# Side-chain replacements in a minibinder against a Prevotellaceae AraC-family regulator

The target was an AraC-family transcriptional regulator from Prevotellaceae, possibly a single domain of it.

Target sequence: MTHSTEKGIKKSSGIQISPKQVEILGQKILQQISVNRKFKDRNYSAKQLAQDLGTNTRYISLVIRRKFESNYTSFINKHRIQEALALLSDKNLDNLTVADIAEAVGFSTRQAFYVSFNKITGMSPKEYRESLVVKNH

Starting binder: MTLDEYYLKLQFGFWLELSALERARKAAGGSRRRRRESSSTLRFLARQFRRDLREWRRAARAAQ

Backbone model:
Amino acid sequence: MTHSTEKGIKKSSGIQISPKQVEILGQKILQQISVNRKFKDRNYSAKQLAQDLGTNTRYISLVIRRKFESNYTSFINKHRIQEALALLSDKNLDNLTVADIAEAVGFSTRQAFYVSFNKITGMSPKEYRESLVVKNH
Amino acid sequence: MTLDEYYLKLQFGFWLELSALERARKAAGGSRRRRRESSSTLRFLARQFRRDLREWRRAARAAQ
Repeated sequence: MTHSTEKGIKKSSGIQISPKQVEILGQKILQQISVNRKFKDRNYSAKQLAQDLGTNTRYISLVIRRKFESNYTSFINKHRIQEALALLSDKNLDNLTVADIAEAVGFSTRQAFYVSFNKITGMSPKEYRESLVVKNH
Repeated sequence: MTLDEYYLKLQFGFWLELSALERARKAAGGSRRRRRESSSTLRFLARQFRRDLREWRRAARAAQ
């Protein structure tokens, strides 16, 4: 009986989750994805995240939609792109190719990285890296 | 504030800024001026994130 008397829900067709529960689970999701660096695991799924947090994928999806205005695939890929932007900007890592960076941040293929990078930033990784070199003078 | 909490604030803050920038690009419908502004904003935000992340990494090493 997973839903047998949850009085106080406003009946709609969906799961009720309080703003406090959204905040708590959202922080746990960020802890796993960012701090525990699960974004680097190219096979880390919403199912695995739900298992790791002791919940289910429906709650994971609901919280990601409400707190982050996103879905799981876009959410984890944006974390990978956030890290990639930092790595591409680091002069000490100039010897890494774009492909090396894509792999390091958890993309399975270079093509998936290019698609996500462009979707999130509006530019290709090469364009971005070149804009930093032509730079500031 | 713990180092983990600080790192989460950095990640979430950058997340919000990237999300706002993505929405602004989509609303602009391909405007060249808007693309230029977005690219400049992206480079600024990414540079700030990298600096903060580097500071966090130094603090994490020093705490070992």

All structures and effects on binding here are a prediction model's presumably reasonable guesses, and none was measured.

## Round 1: Y7S

Binder Y7, on helix 1, lay against target S34 and V35 and hydrogen-bonded to R37. Compared with the starting design, Y7S was computed to be strongly negative for binding and was dropped.

The variant could not be placed reliably on the target. Serine keeps a hydroxyl, but it probably lacked both the reach to meet R37 and the bulk to cover V35.

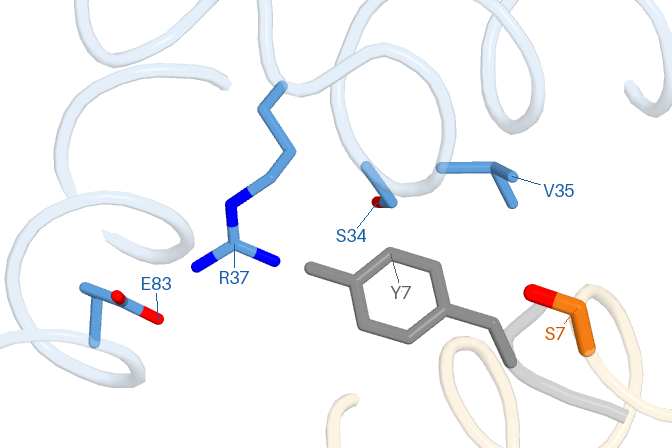
Y7S beside target S34, V35, R37 and E83, with the old side chain gray, the new one orange and target residues blue. These views use one predicted model apiece and draw its polar contacts as dashes; only those that persist from model to model count as bonds in the text.

## Round 2: D4E/L18A

On helix 1, binder D4 touched target V35, while binder L18 rested against target K78, Q82 and L85. The prediction for D4E/L18A was much weaker binding, so the starting design remained the incumbent.

No dependable binding mode emerged. Trimming leucine to alanine could have left a gap in the interface, but neither replacement was tried alone, so the blame could not be assigned.

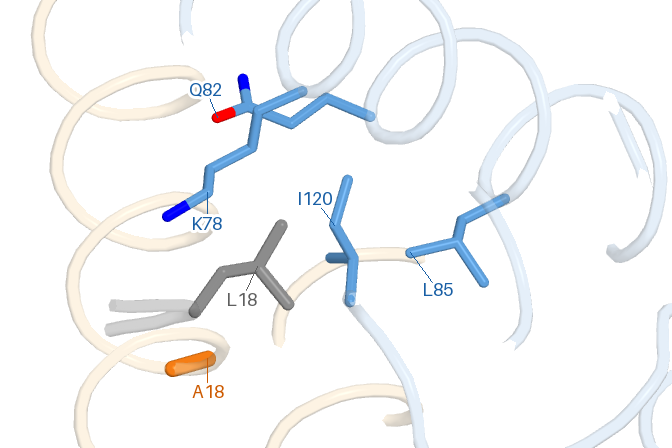
L18A laid onto the earlier design's pose, with target K78, Q82, L85 and I120.

## Round 3: W15T

Binder W15, midway along helix 1, sat among target F68, S70, F75, K78 and H79, and its backbone hydrogen-bonded to Q82. Against the target, the W15T form was predicted to perform far worse than the incumbent and was discarded.

Its position on the target was uncertain. A small, branched threonine presumably could not fill the aromatic-lined pocket that had held the indole.

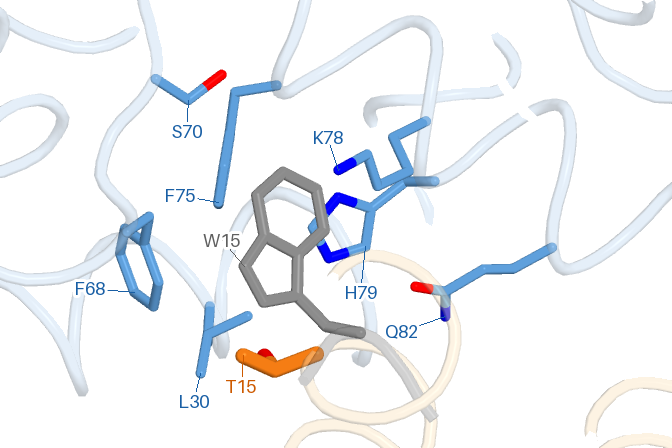
W15T laid onto the earlier pose, among target F68, F75, K78, H79 and Q82.

## Round 4: L21F

Binder L21, on helix 1, had no consistent contact with the target. Relative to the incumbent, L21F was computed to be positive for binding and was carried forward.

F21 settled against target T121. Binder E22 also gained contact with target I120, while binder F14 lost target L85. The larger ring likely bridged a gap that leucine could not span.

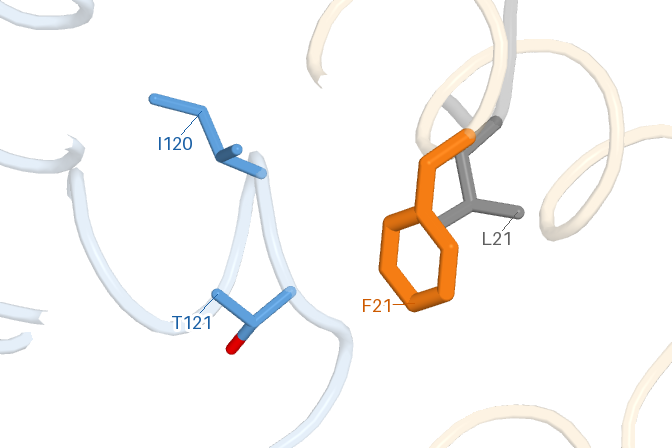
L21F with target I120 and T121.

## Round 5: F21H

Binder F21, now resting on target T121, was replaced with histidine. Modelling gave much weaker binding for F21H, and phenylalanine stayed.

H21 only grazed target I120 and T121. Taken with the leucine result, this suggested that the position needed both size and a nonpolar face, which the smaller, more polar imidazole did not offer.

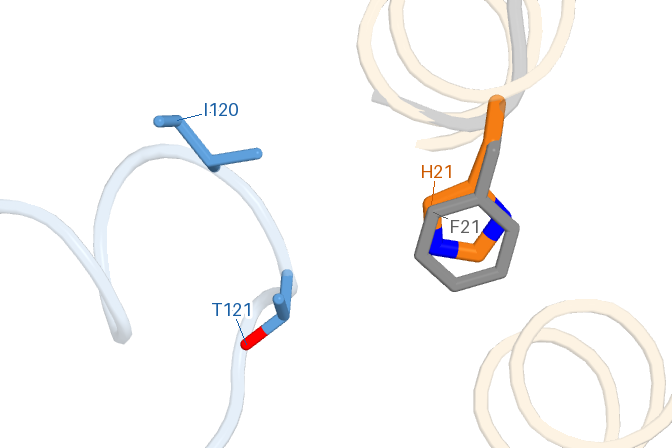
F21H with target I120 and T121.

## Round 6: Y7Q/L42K

Binder Y7 touched target V35 and hydrogen-bonded to R37, while binder L42, on helix 2, nestled against target L85, T121 and Y128. The Y7Q/L42K form fared far worse than the incumbent in the prediction and was rejected.

There was no trustworthy pose to inspect. Losing the tyrosine ring and putting a charge on a largely nonpolar patch were both plausible costs, and this pairing could not separate them.

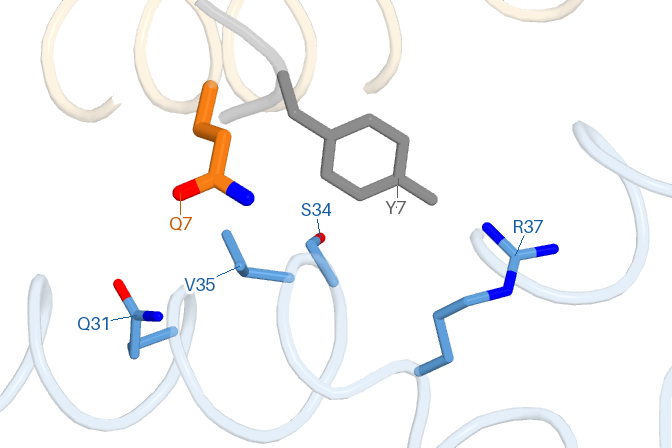
Y7Q laid onto the earlier pose, with target Q31, S34, V35 and R37.

## Round 7: F12Y

Binder F12, on helix 1, leaned on target L30 and F68. Set against the incumbent, F12Y was computed to be about flat for binding, so F12 was retained.

Y12 kept both partners, suggesting that the ring mattered and the hydroxyl was tolerated. Elsewhere, hydrogen bonds from the binder's Q11 backbone to target Q82 and from binder R43 to target S131 disappeared, and binder R57 approached the like-charged target R37.

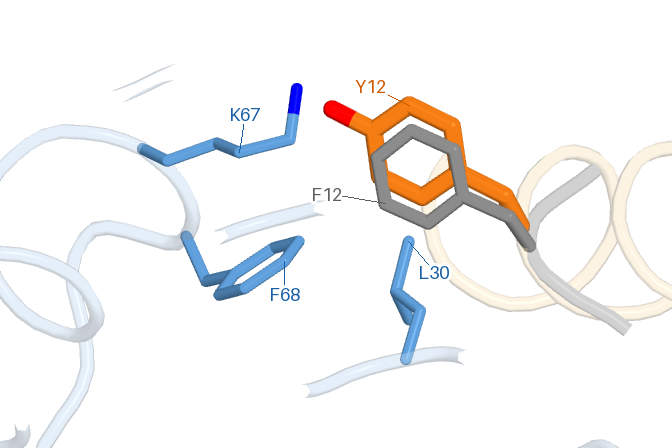
F12Y with target L30, K67 and F68.

## Round 8: L42V

This replacement shortened binder L42, which contacted target L85, T121 and Y128. The computed result for L42V was weaker binding, and leucine was kept.

V42 still touched all three and added target M123, which binder S39 also reached. The contacts alone therefore did not explain the loss. Valine's lower helix propensity or a looser fit may have contributed.

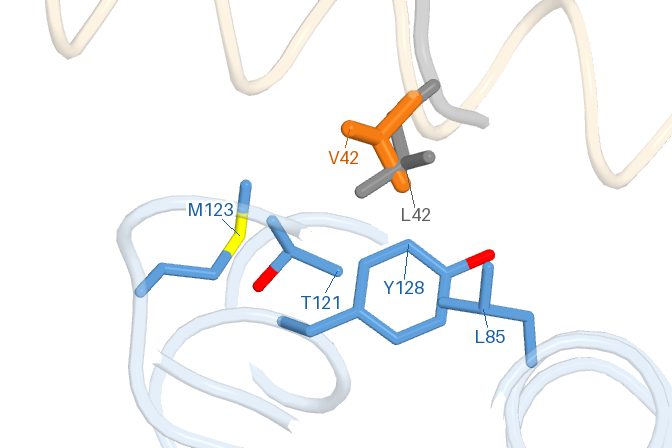
L42V with target L85, T121, M123 and Y128.

## Round 9: R50N

Binder R50, on helix 2, stretched across target A86, S89 and D90. The R50N form was predicted to outperform the incumbent and took its place.

N50 stayed against target A86 and hydrogen-bonded to its backbone. A short amide making a well-placed bond may have cost less to immobilize than a long, flexible arginine, even though it touched less of the target.

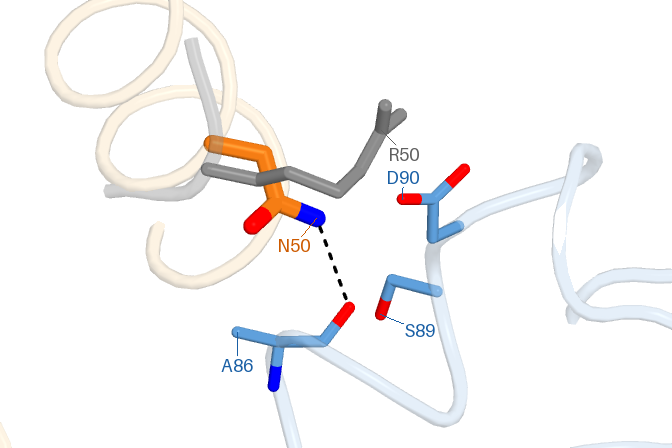
R50N with target A86, S89 and D90.

## Round 10: E22D

Binder E22, on helix 1, formed salt bridges with target K78 and K119 and lay against I120. Versus the incumbent, E22D was computed to be heavily negative for binding and was not adopted.

D22 merely brushed target K119 and I120. Binder W15 lost target F68, and binder L18 lost target Q82. A new salt bridge from binder R54 to target D90 did not compensate, nor did the separation of binder K26 from target K119. Aspartate kept the charge but was apparently too short to engage the lysines.

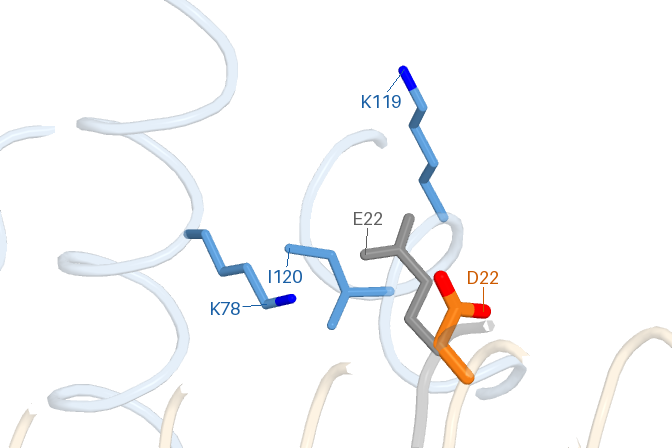
E22D with target K78, K119 and I120.

## Round 11: A46V

Binder A46, on helix 2, touched target L85. Tighter binding was predicted for A46V, which became the incumbent.

V46 had the same partner, and binder R25 lost a hydrogen bond to the backbone of target I120. No new contact accounted for the gain, though valine's extra methyl groups may have fitted more snugly against the target leucine.

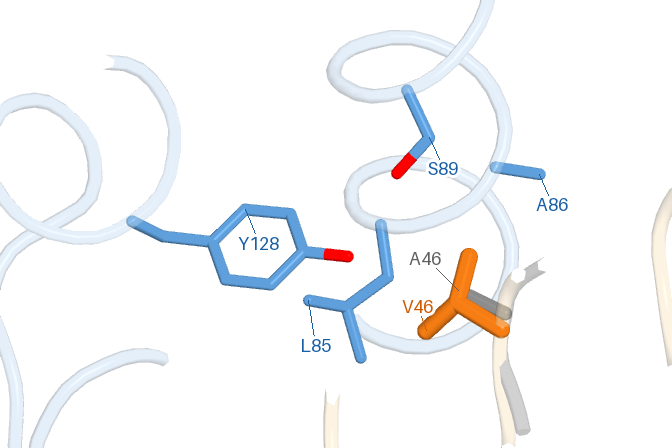
A46V with target L85, A86, S89 and Y128.

## Round 12: W15Q/L42I

Binder W15 occupied the pocket of target F68, F75, K78 and H79, with hydrogen bonds to Q82 and the F75 backbone. Binder L42 covered target L85, T121 and Y128. The modelled W15Q/L42I form performed far worse than the incumbent and was set aside.

Q15 kept target K78 and H79 and hydrogen-bonded to Q82 but lost both phenylalanines, while I42 held only T121. Binder L18, E22 and R43 also lost contacts, although binder V46 gained target Y128. Poorer nonpolar packing at either replaced position, or both, was the likely cause.

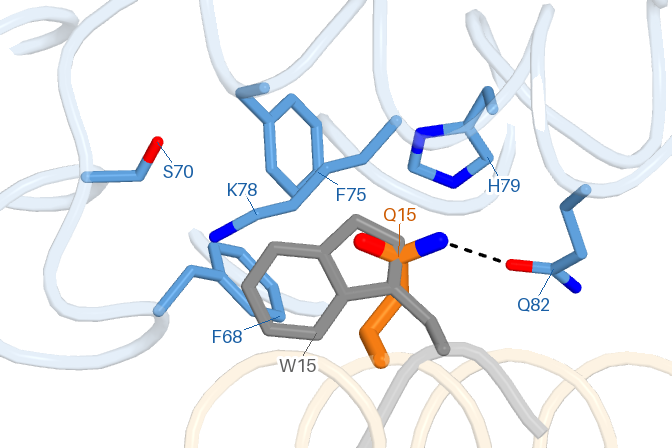
W15Q with target F68, S70, F75, K78, H79 and Q82.

## Round 13: L42V/R43M

Binder L42 sat on target L85, T121 and Y128, and its neighbour R43 touched target S131 and L132, hydrogen-bonding to the serine. For L42V/R43M, the computed effect on binding was sharply negative, and the incumbent stood.

The binder adopted another pose, with V42 scarcely reaching target Y128 and L132, and M43 resting on L132. L42V alone had been unfavorable in an earlier design. Losing the arginine's hydrogen bond may have compounded that, but R43M was never tried separately.

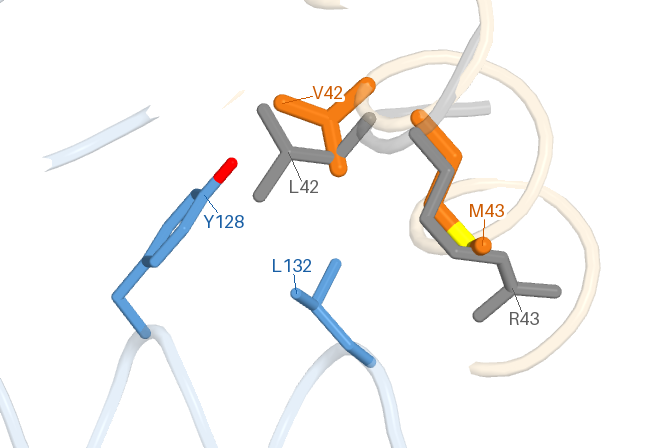
L42V/R43M with target Y128 and L132, the old binder laid onto the new pose.

## Round 14: L18E

Binder L18 was tucked against target Q82, L85 and I120. The calculation for L18E gave much weaker binding, so leucine remained.

The variant had no reliable placement. Burying a carboxylate beside target L85 and I120 would probably carry a steep desolvation cost. A need for nonpolar bulk here would also fit the D4E/L18A result.

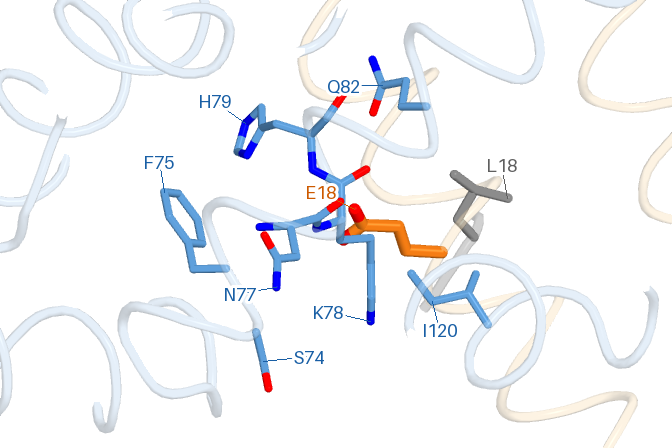
L18E laid onto the earlier pose, near target F75, K78, Q82 and I120.

## Round 15: Y6W/R34A

Neither binder Y6, on helix 1, nor binder R34, on helix 2, made lasting contact with the target. The Y6W/R34A form was predicted to do better than the incumbent, and both replacements were kept.

W6 and A34 made no lasting contact either, so the interface offered no explanation. An effect on the binder's own fold was possible, but neither replacement could be credited individually.

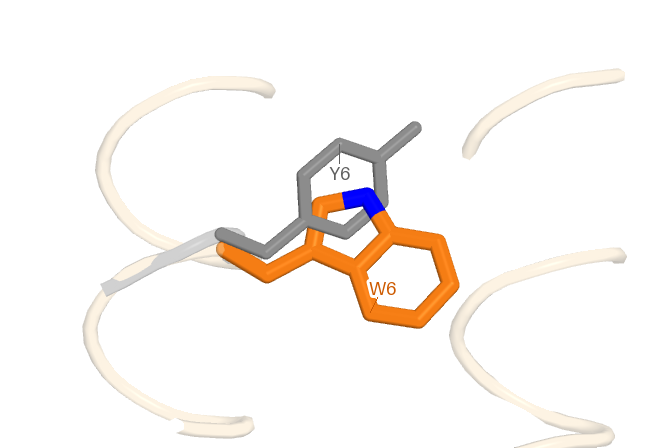
Y6W, with no target residue close enough to be drawn.

## Round 16: S19T

Binder S19, on helix 1, hydrogen-bonded to target K78. Compared with the incumbent, S19T was computed to be roughly neutral for binding, and serine stayed.

T19 made the same bond, and binder R23 gained a salt bridge with target E69. Either small hydroxyl side chain seemed adequate here.

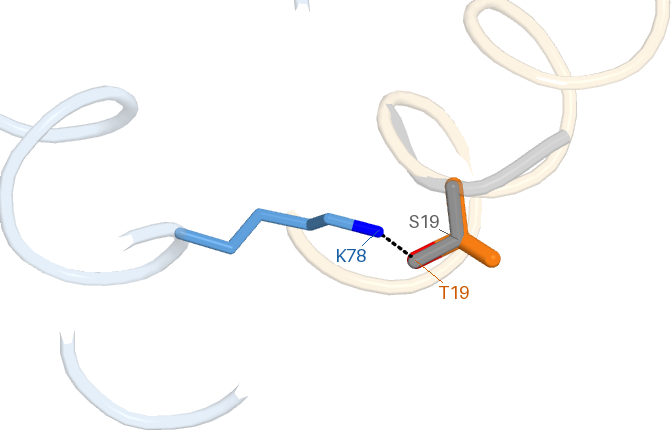
S19T with target K78.

## The resulting design and what this target wants

The best design carried Y6W/L21F/R34A/A46V/R50N. It was predicted to bind far better than the start, with a confidently modelled interface.

Final binder: MTLDEWYLKLQFGFWLELSAFERARKAAGGSRRARRESSSTLRFLVRQFNRDLREWRRAARAAQ

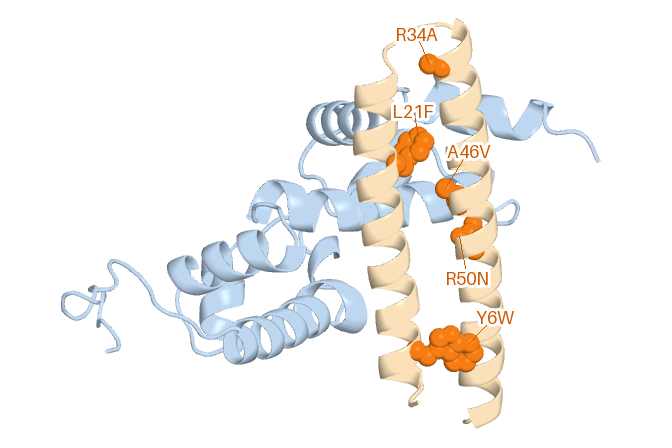
The whole final complex, with the target pale blue, the binder pale orange and side chains that differ from the start as orange spheres.

On binder helix 1, the predictions favored large aromatic or aliphatic side chains: Y7 at target V35 and R37, W15 in the pocket of target F68 and F75, L18 against target L85 and I120, and F21 on target T121. They also favored a glutamate at binder position 22, long enough to reach target K78 and K119. Binder position 12 accepted phenylalanine or tyrosine, and position 19 serine or threonine.

On binder helix 2, they favored L42 and V46 around target L85, and a compact N50 bonded to the backbone of target A86.

The changes to avoid, by these predictions, were shrinking binder Y7 or W15, putting a carboxylate at position 18 or a polar ring at 21, and shortening E22 or L42, even with a chemically similar residue.